The target is the Ig-like C1-type domain of Selection and upkeep of intraepithelial T-cells protein 1 from Macaca fascicularis: VECNSEGWFPQPQMEWRDSRGGIIPPSSKSHSQNGNKLFNMKMSLLLRDSSHGNITCYLRNPITGQEERTSIV

The starting design is a helical minibinder of 94 residues: DHRLARRLAKKVREKYGEPRSDKDFANAVLNILFENAKNLREILRDRLEEFRRIWQRALKTVRKEIKKDPKKAQEEFFKLFFEEAKKNGIDLSQ

The predicted pose of the binder on its target:
């Protein structure tokens, strides 16, 4: 599964979380920065089974506290 | 100070155009602050929670106007933000 989110400033905190709020290490995590210095984030996770239940892609602006969450079934 | 607020709002429009969402608005104004307030990194290091509260308060105040008149919202945000920052002893002028 992948999570993509664009247009962040500065670089956001980004992580996979399970249904209990536990952090799941990503399989890959990368970013790019456009000409306007905004960060575009990409993160992946390889799911071998469904033992984690629903997972969430969580992003947070470390300065303003703005959050974005996307649940994956 | 209205002159600084207007100048920074113009820079936001020149670099980012009109915001498509509250997120776009918020990220654009923060970027312009970073480019134009030389002491911002020190303020964020030392007084992050105060900065965050002031920033969120100013953003909430202009949120409804972002859809109606983005140009005015940009200018009003900086005006409100600088006024509130000064009340808390934070000087962001250059």
């Amino acid at each position: 599964v992948e999570c993509n989110s664009e247009g962040w400033f500065p670089q956001p905190q980004m992580e996979w979380r399970d249904s209990r709020g536990g952090i799941i290490p990503p399989s890959s995590k990368s970013h790019s920065q456009n000409g306007n210095k905004l960060f575009n984030m990409k993160m992946s996770l390889l799911l071998r089974d469904s033992s984690h239940g629903n997972i969430t892609c969580y992003l947070r602006n470390p300065i303003t506290g703005q959050e974005e969450r996307t649940s994956i079934v | 100070d209205h002159r600084l607020a207007r100048r920074l709002a113009k820079k936001v429009r020149e670099k980012y155009g009109e915001p498509r969402s509250d997120k776009d608005f918020a990220n654009a104004v923060l970027n312009i602050l970073f480019e134009n307030a030389k002491n911002l990194r020190e303020i964020l290091r030392d007084r992050l929670e105060e900065f965050r509260r002031i920033w969120q308060r100013a953003l909430k105040t202009v949120r409804k106007e972002i859809k109606k008149d983005p140009k005015k919202a940009q200018e009003e945000f900086f005006k409100l933000f600088f006024e509130e920052a000064k009340k808390n002893g934070i000087d962001l002028s250059q």

The site spans strands and loops of the target. Its Phe9 and Ile63 offer hydrophobic surface, while its Glu6, Gly7, Asn36 and Pro62 to Thr64 expose backbone for hydrogen bonding, and its Gln66 and Glu68 add polar side chains. The binder approaches mainly with helices 2 and 4. All structures and binding effects described here are computed, not measured.

## Step 1: positions 23, 31 and 61

The binder's replacements are Lys23 to Arg, Asn31 to Phe and Thr61 to Lys. On helix 2, Lys23 forms a salt bridge with target Glu68 and Asn31 meets target Phe9; Thr61 has no regular partner. The variant is predicted to bind about as effectively as the starting design, which is retained. Its placement is too uncertain to interpret.

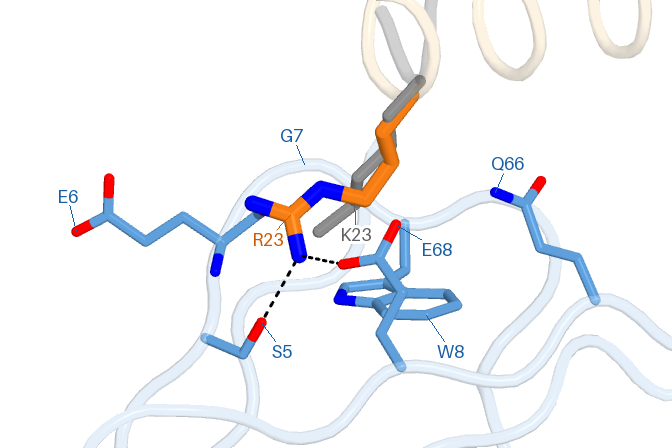
Lys23 to Arg, with the old side chain gray, the new one orange, and target residues including Trp8 and Glu68 blue. In every panel, a dashed line is a polar contact in that particular model; the text goes by what most predictions agree on, which may be fewer bonds.

## Step 2: positions 23, 48 and 71

Lys23 to Arg now accompanies Leu48 to Lys and Lys71 to Glu. Leu48, on helix 4, rests against target Ile63, whereas Lys71 lies outside the interface. Of the two designs, the better predicted binder is the starting one. Without a reliable pose, the cause remains open.

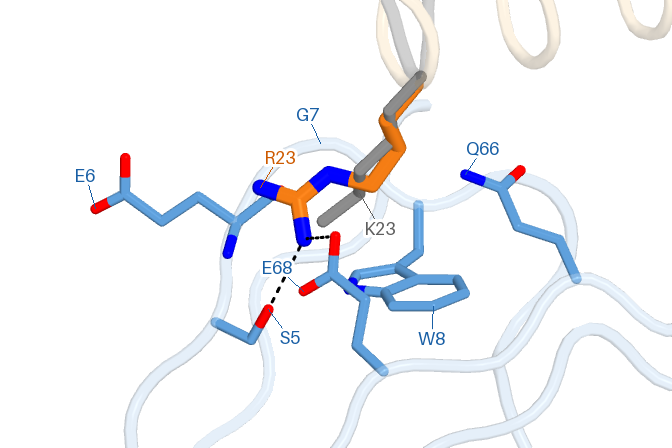
Lys23 to Arg beside target Ser5, Trp8 and Glu68.

## Step 3: positions 23, 24 and 31

Lys23 to Arg and Asn31 to Phe, facing target Glu68 and Phe9 respectively, are joined by Asp24 to Leu, at a position without lasting contacts. The variant's predicted affinity comes out ahead, and all three replacements are carried forward.

Arg23 keeps the salt bridge, Leu24 covers target Gly7, and Phe31 lies against target Phe9 and Lys37. The binder's Asn27 gains hydrogen bonds to the target's Asn61 and Phe9 backbone. Comparison with step 1 points to Leu24, perhaps because a nonpolar side chain settles against glycine more readily than a carboxylate, although that step also altered position 61.

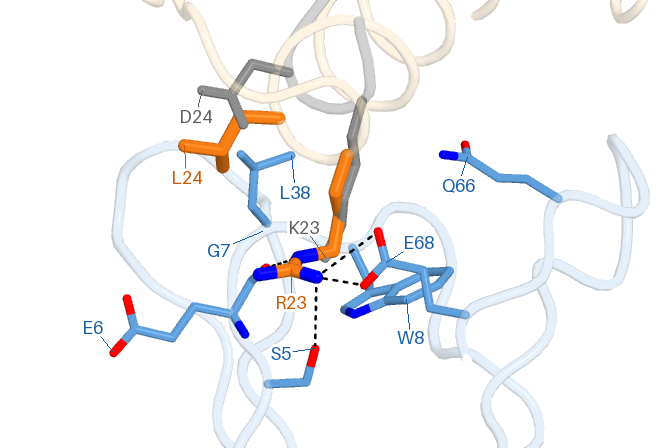
Lys23 to Arg and Asp24 to Leu beside target Gly7, Trp8 and Glu68.

## Step 4: positions 31, 52 and 56

This step combines Phe31 to Gln, Arg52 to Tyr and Gln56 to Glu. Phe31 touches target Phe9 and Lys37, while Arg52 and Gln56 hydrogen-bond to the target backbone from Pro62 to Thr64. Per the model, the set probably impairs recognition severely, and it is dropped. No dependable pose emerges, but disruption of those backbone bonds is plausible.

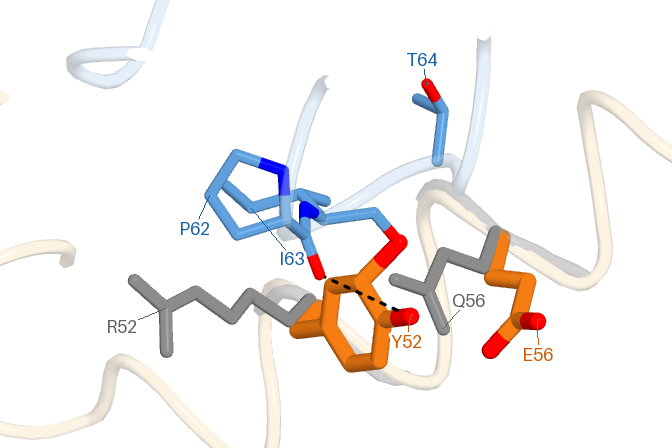
Arg52 to Tyr and Gln56 to Glu near target Pro62, Ile63 and Thr64, with the old binder laid onto the new pose.

## Step 5: positions 15, 30 and 52

Arg52 to Tyr recurs with Lys15 to Gln and Leu30 to Gln. Lys15 touches target Asn36, and Leu30 spans target Phe9, Ile63 and Thr64. This binder is expected to engage the target far less tightly than the best design so far. Its contacts are unresolved; either the tyrosine or a polar group on the hydrophobic patch could be responsible.

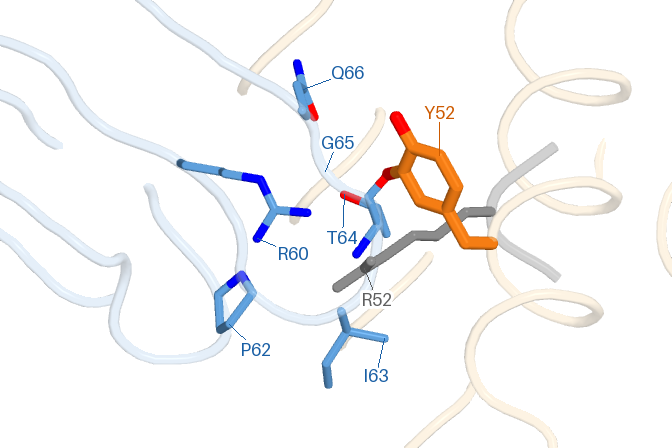
Arg52 to Tyr beside target Arg60, Pro62 and Thr64.

## Step 6: positions 31, 45 and 55

Phe31 to Gln, opposite target Phe9 and Lys37, comes with Arg45 to Lys and Trp55 to Phe. Trp55 leans on target Thr64; Arg45 has no stable contact. Modelled binding appears essentially unaffected, and the variant is not adopted. Gln31 and Phe55 keep their predecessors' partners, although Arg23 loses its salt bridge. This tolerance of Gln31 suggests that the loss in step 4 arises on helix 4.

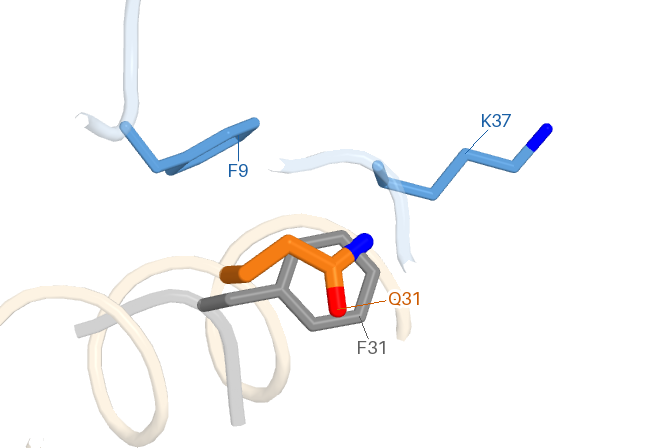
Phe31 to Gln beside target Phe9 and Lys37.

## Step 7: positions 23, 26 and 51

The replacements are Arg23 to Met, Ala26 to Asn and Phe51 to Tyr. Arg23 pairs with target Glu68, Ala26 grazes target Gln66, and Phe51 contacts target Ile63. The variant is predicted to be a much weaker binder, with no trustworthy pose. Methionine cannot reproduce arginine's polar bonds, and the added hydroxyl may suit the hydrophobic patch poorly, but these effects cannot be separated.

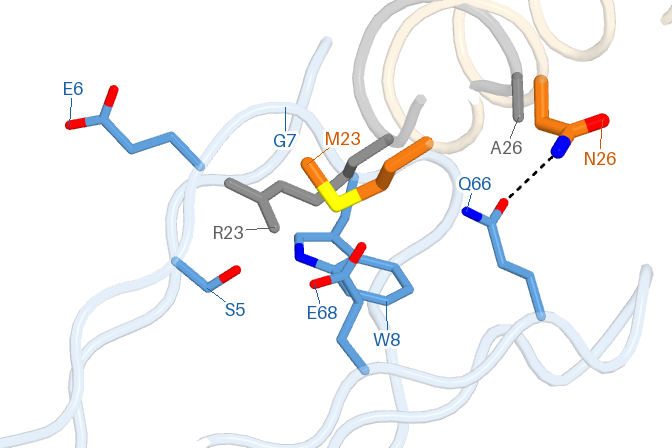
Arg23 to Met and Ala26 to Asn beside target Trp8, Gln66 and Glu68.

## Step 8: positions 23, 26 and 31

Arg23 to Lys, Ala26 to Val and Phe31 to Leu alter the face of helix 2 that meets target Glu68, Gln66 and Phe9. Between this variant and the best design so far, the prediction favors the latter. The geometry is uncertain, though branched valine, a poor helix former, may contribute.

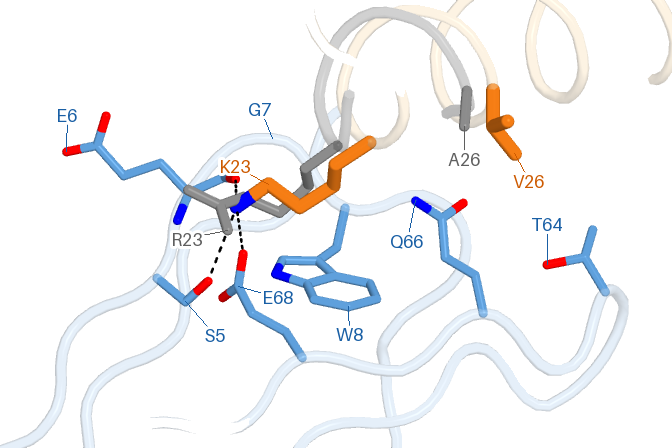
Arg23 to Lys and Ala26 to Val beside target Trp8, Thr64, Gln66 and Glu68.

## Step 9: positions 31, 48 and 82

Here the replacements are Phe31 to Lys, Leu48 to Pro and Phe82 to Leu. Phe31 meets target Phe9 and Lys37, Leu48 meets target Ile63, and Phe82 has no interface role. Computed affinity comes out about even, so nothing is carried forward. Lys31 still reaches target Phe9, presumably through its aliphatic stem, while Pro48 loses contact, suggesting that the leucine's packing is dispensable.

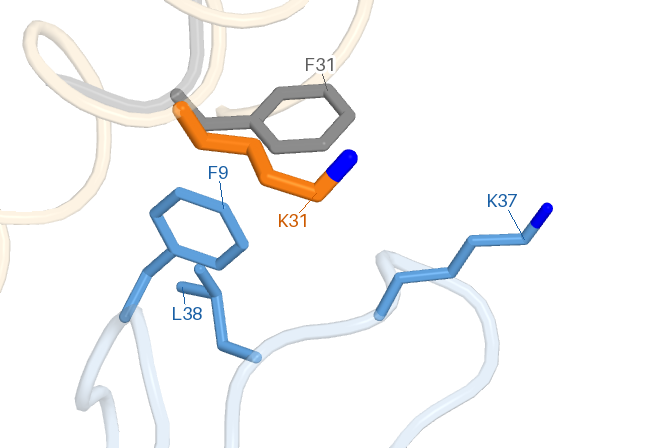
Phe31 to Lys beside target Phe9, Lys37 and Leu38.

## Step 10: positions 22, 34 and 48

Leu48 to Pro returns with Asp22 to Glu and Phe34 to Val. Asp22 skims target Gln66, and Phe34 bridges target Phe9 and Ile63. Per the model, recognition probably remains intact, and the best design so far stands. Val34 retains only target Phe9, and Arg52 loses its backbone bonds while gaining contact with target Gly65. Losing those bonds therefore seems insufficient to explain the Tyr52 variants.

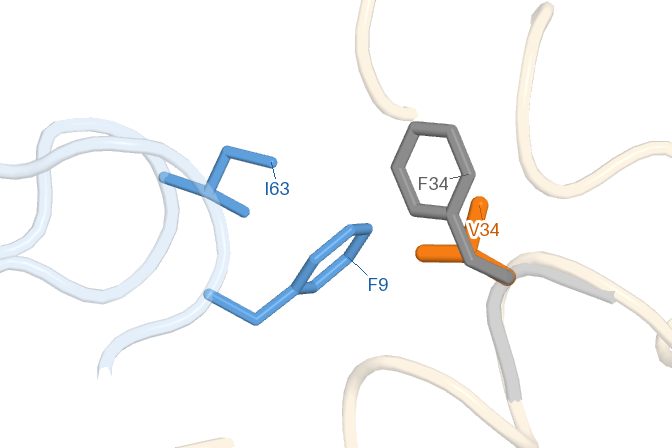
Phe34 to Val beside target Phe9 and Ile63.

## Step 11: positions 15, 22 and 26

This step makes Lys15 to Arg, Asp22 to Glu and Ala26 to Ser. Lys15 lies against target Asn36, and the other two only brush target Gln66. The variant is predicted to engage the target more tightly and becomes the best design so far.

Ser26 now hydrogen-bonds to target Gln66, whereas Arg15 and Glu22 make only glancing contacts. The small hydroxyl is the likeliest contributor, adding a bond with little bulk, but it is not tested alone.

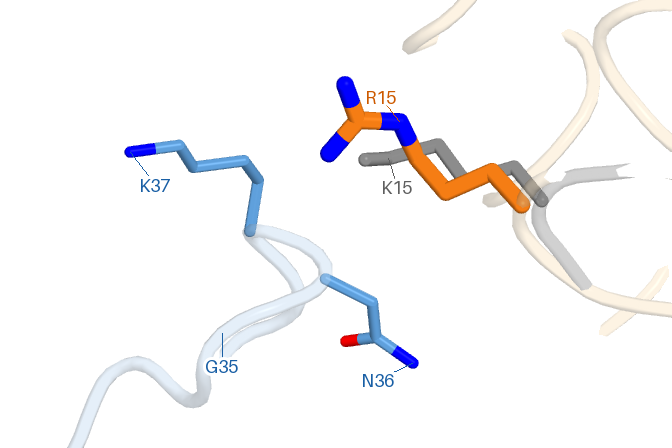
Lys15 to Arg beside target Gly35, Asn36 and Lys37.

## Step 12: positions 31, 52 and 56

Phe31 to Lys, at target Phe9, accompanies Arg52 to Gln and Gln56 to His. Arg52 and Gln56 hold the target's loop backbone, with Arg52 close to the like charge of target Arg60. Predicted binding appears little changed, and the set is not kept. Gln52 and His56 bond to the backbone of target Ile63 and Thr64 respectively, and Trp55 bonds to target Gln66. That bond and reduced repulsion may offset the packing lost by Leu48 and Phe51.

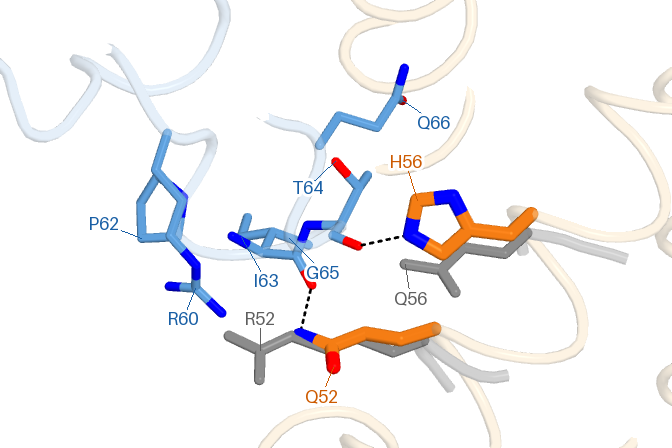
Arg52 to Gln and Gln56 to His beside target Arg60, Ile63, Thr64 and Gln66.

## Step 13: positions 16, 24 and 52

Tyr16 to Val and Leu24 to Phe join Arg52 to Tyr. Tyr16 bonds to the backbone of target Asn36 and touches target Leu38; Leu24 covers target Gly7. The result is a far weaker predicted binder that cannot be placed reliably. Every Tyr52 variant fares badly, suggesting that a rigid ring fits this loop poorly, although each carries other interface replacements.

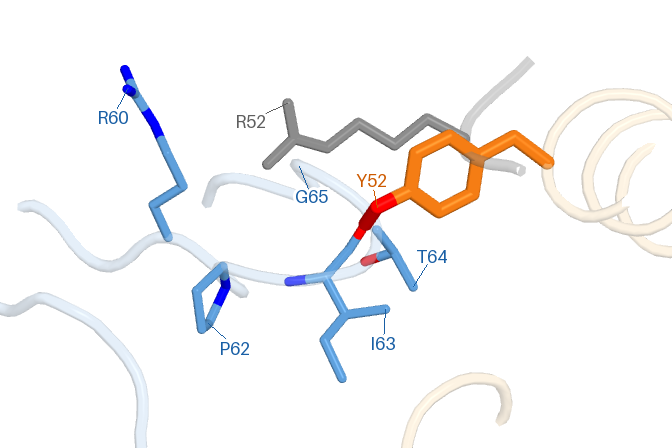
Arg52 to Tyr beside target Arg60, Ile63 and Gly65.

## Step 14: positions 18, 23 and 34

The replacements are Glu18 to Pro, Arg23 to Lys and Phe34 to Glu. Glu18 occupies a loop off the interface, Arg23 pairs with target Glu68, and Phe34 touches target Phe9 and Ile63. Neither design is the clearly better predicted binder, so the earlier one stays. Lys23 preserves the salt bridge and Glu34 still meets target Phe9, implying that either cation serves at 23 and that 34 need not be aromatic.

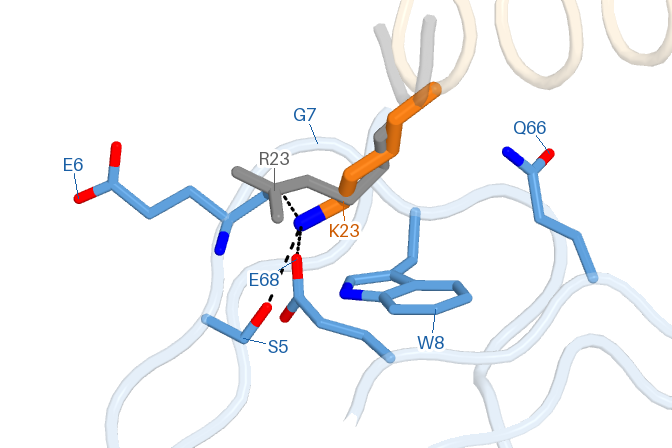
Arg23 to Lys beside target Ser5, Glu6, Trp8 and Glu68.

## Step 15: positions 3, 29 and 48

Arg3 to Leu and Val29 to Leu accompany Leu48 to Lys. Only Leu48 has a consistent partner, target Ile63. Predicted affinity comes out ahead, and all three are kept.

Lys48 donates a hydrogen bond to the backbone of target Pro62, which a leucine side chain cannot do. The new leucines have no lasting target contacts but may influence the fold. Since Lys48 also appears in the unfavorable step 2, any benefit probably depends on context.

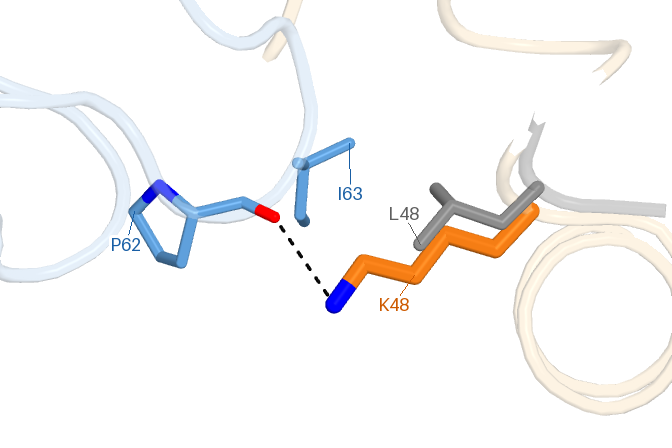
Leu48 to Lys beside target Pro62 and Ile63.

## Step 16: positions 24, 31 and 48

Leu24 to Asp, Phe31 to Asn and Lys48 to Leu restore starting residues. Leu24 now lightly touches target Gly7 and Leu38, Phe31 meets target Phe9 and Lys37, and Lys48 bonds to target Pro62. Modelled binding appears diminished, and the variant is dropped. Asn31 bonds to the backbone of target Asn36 and Leu48 regains target Ile63, but these contacts apparently fail to offset the losses, including the hydrogen bonds from positions 26 and 48.

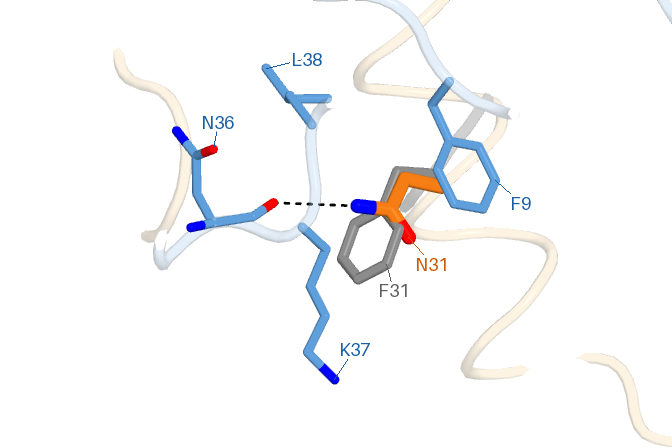
Phe31 to Asn beside target Phe9, Asn36 and Lys37.

## The resulting design

The best design overall comes from step 15 and includes the replacements of steps 3 and 11: DHLLARRLAKKVRERYGEPRSERLFSNALLFILFENAKNLREILRDRKEEFRRIWQRALKTVRKEIKKDPKKAQEEFFKLFFEEAKKNGIDLSQ

It is predicted to bind far better than the start, with moderate confidence in the interface.

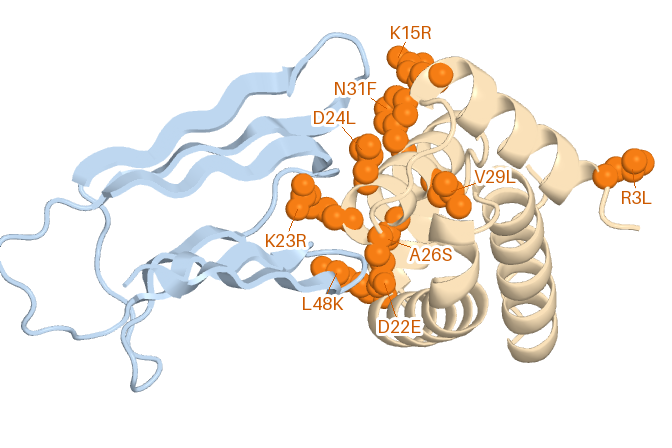
The final complex, with the target pale blue, the binder pale orange and side chains that differ from the start as orange spheres.

The predictions favor a hydrophobic centre over target Phe9 and Ile63, supplied by binder Leu30, Phe31, Phe34, Leu44 and Phe51, with Leu24 near target Gly7. Positions 31 and 34 also accept some polar side chains that still reach target Phe9.

Around this centre they favor polar partners: Arg or Lys at 23 for target Glu68, a small hydroxyl at 26 for target Gln66, and Tyr16, Asn27, Lys48, Arg52 and Gln56 for exposed target backbone. They argue most consistently against Tyr at 52, where flexible Gln is tolerated. More tentatively, since replacements always come in groups, they disfavor Val at 16, Met at 23, Asn or Val at 26, Gln at 30 and Tyr at 51.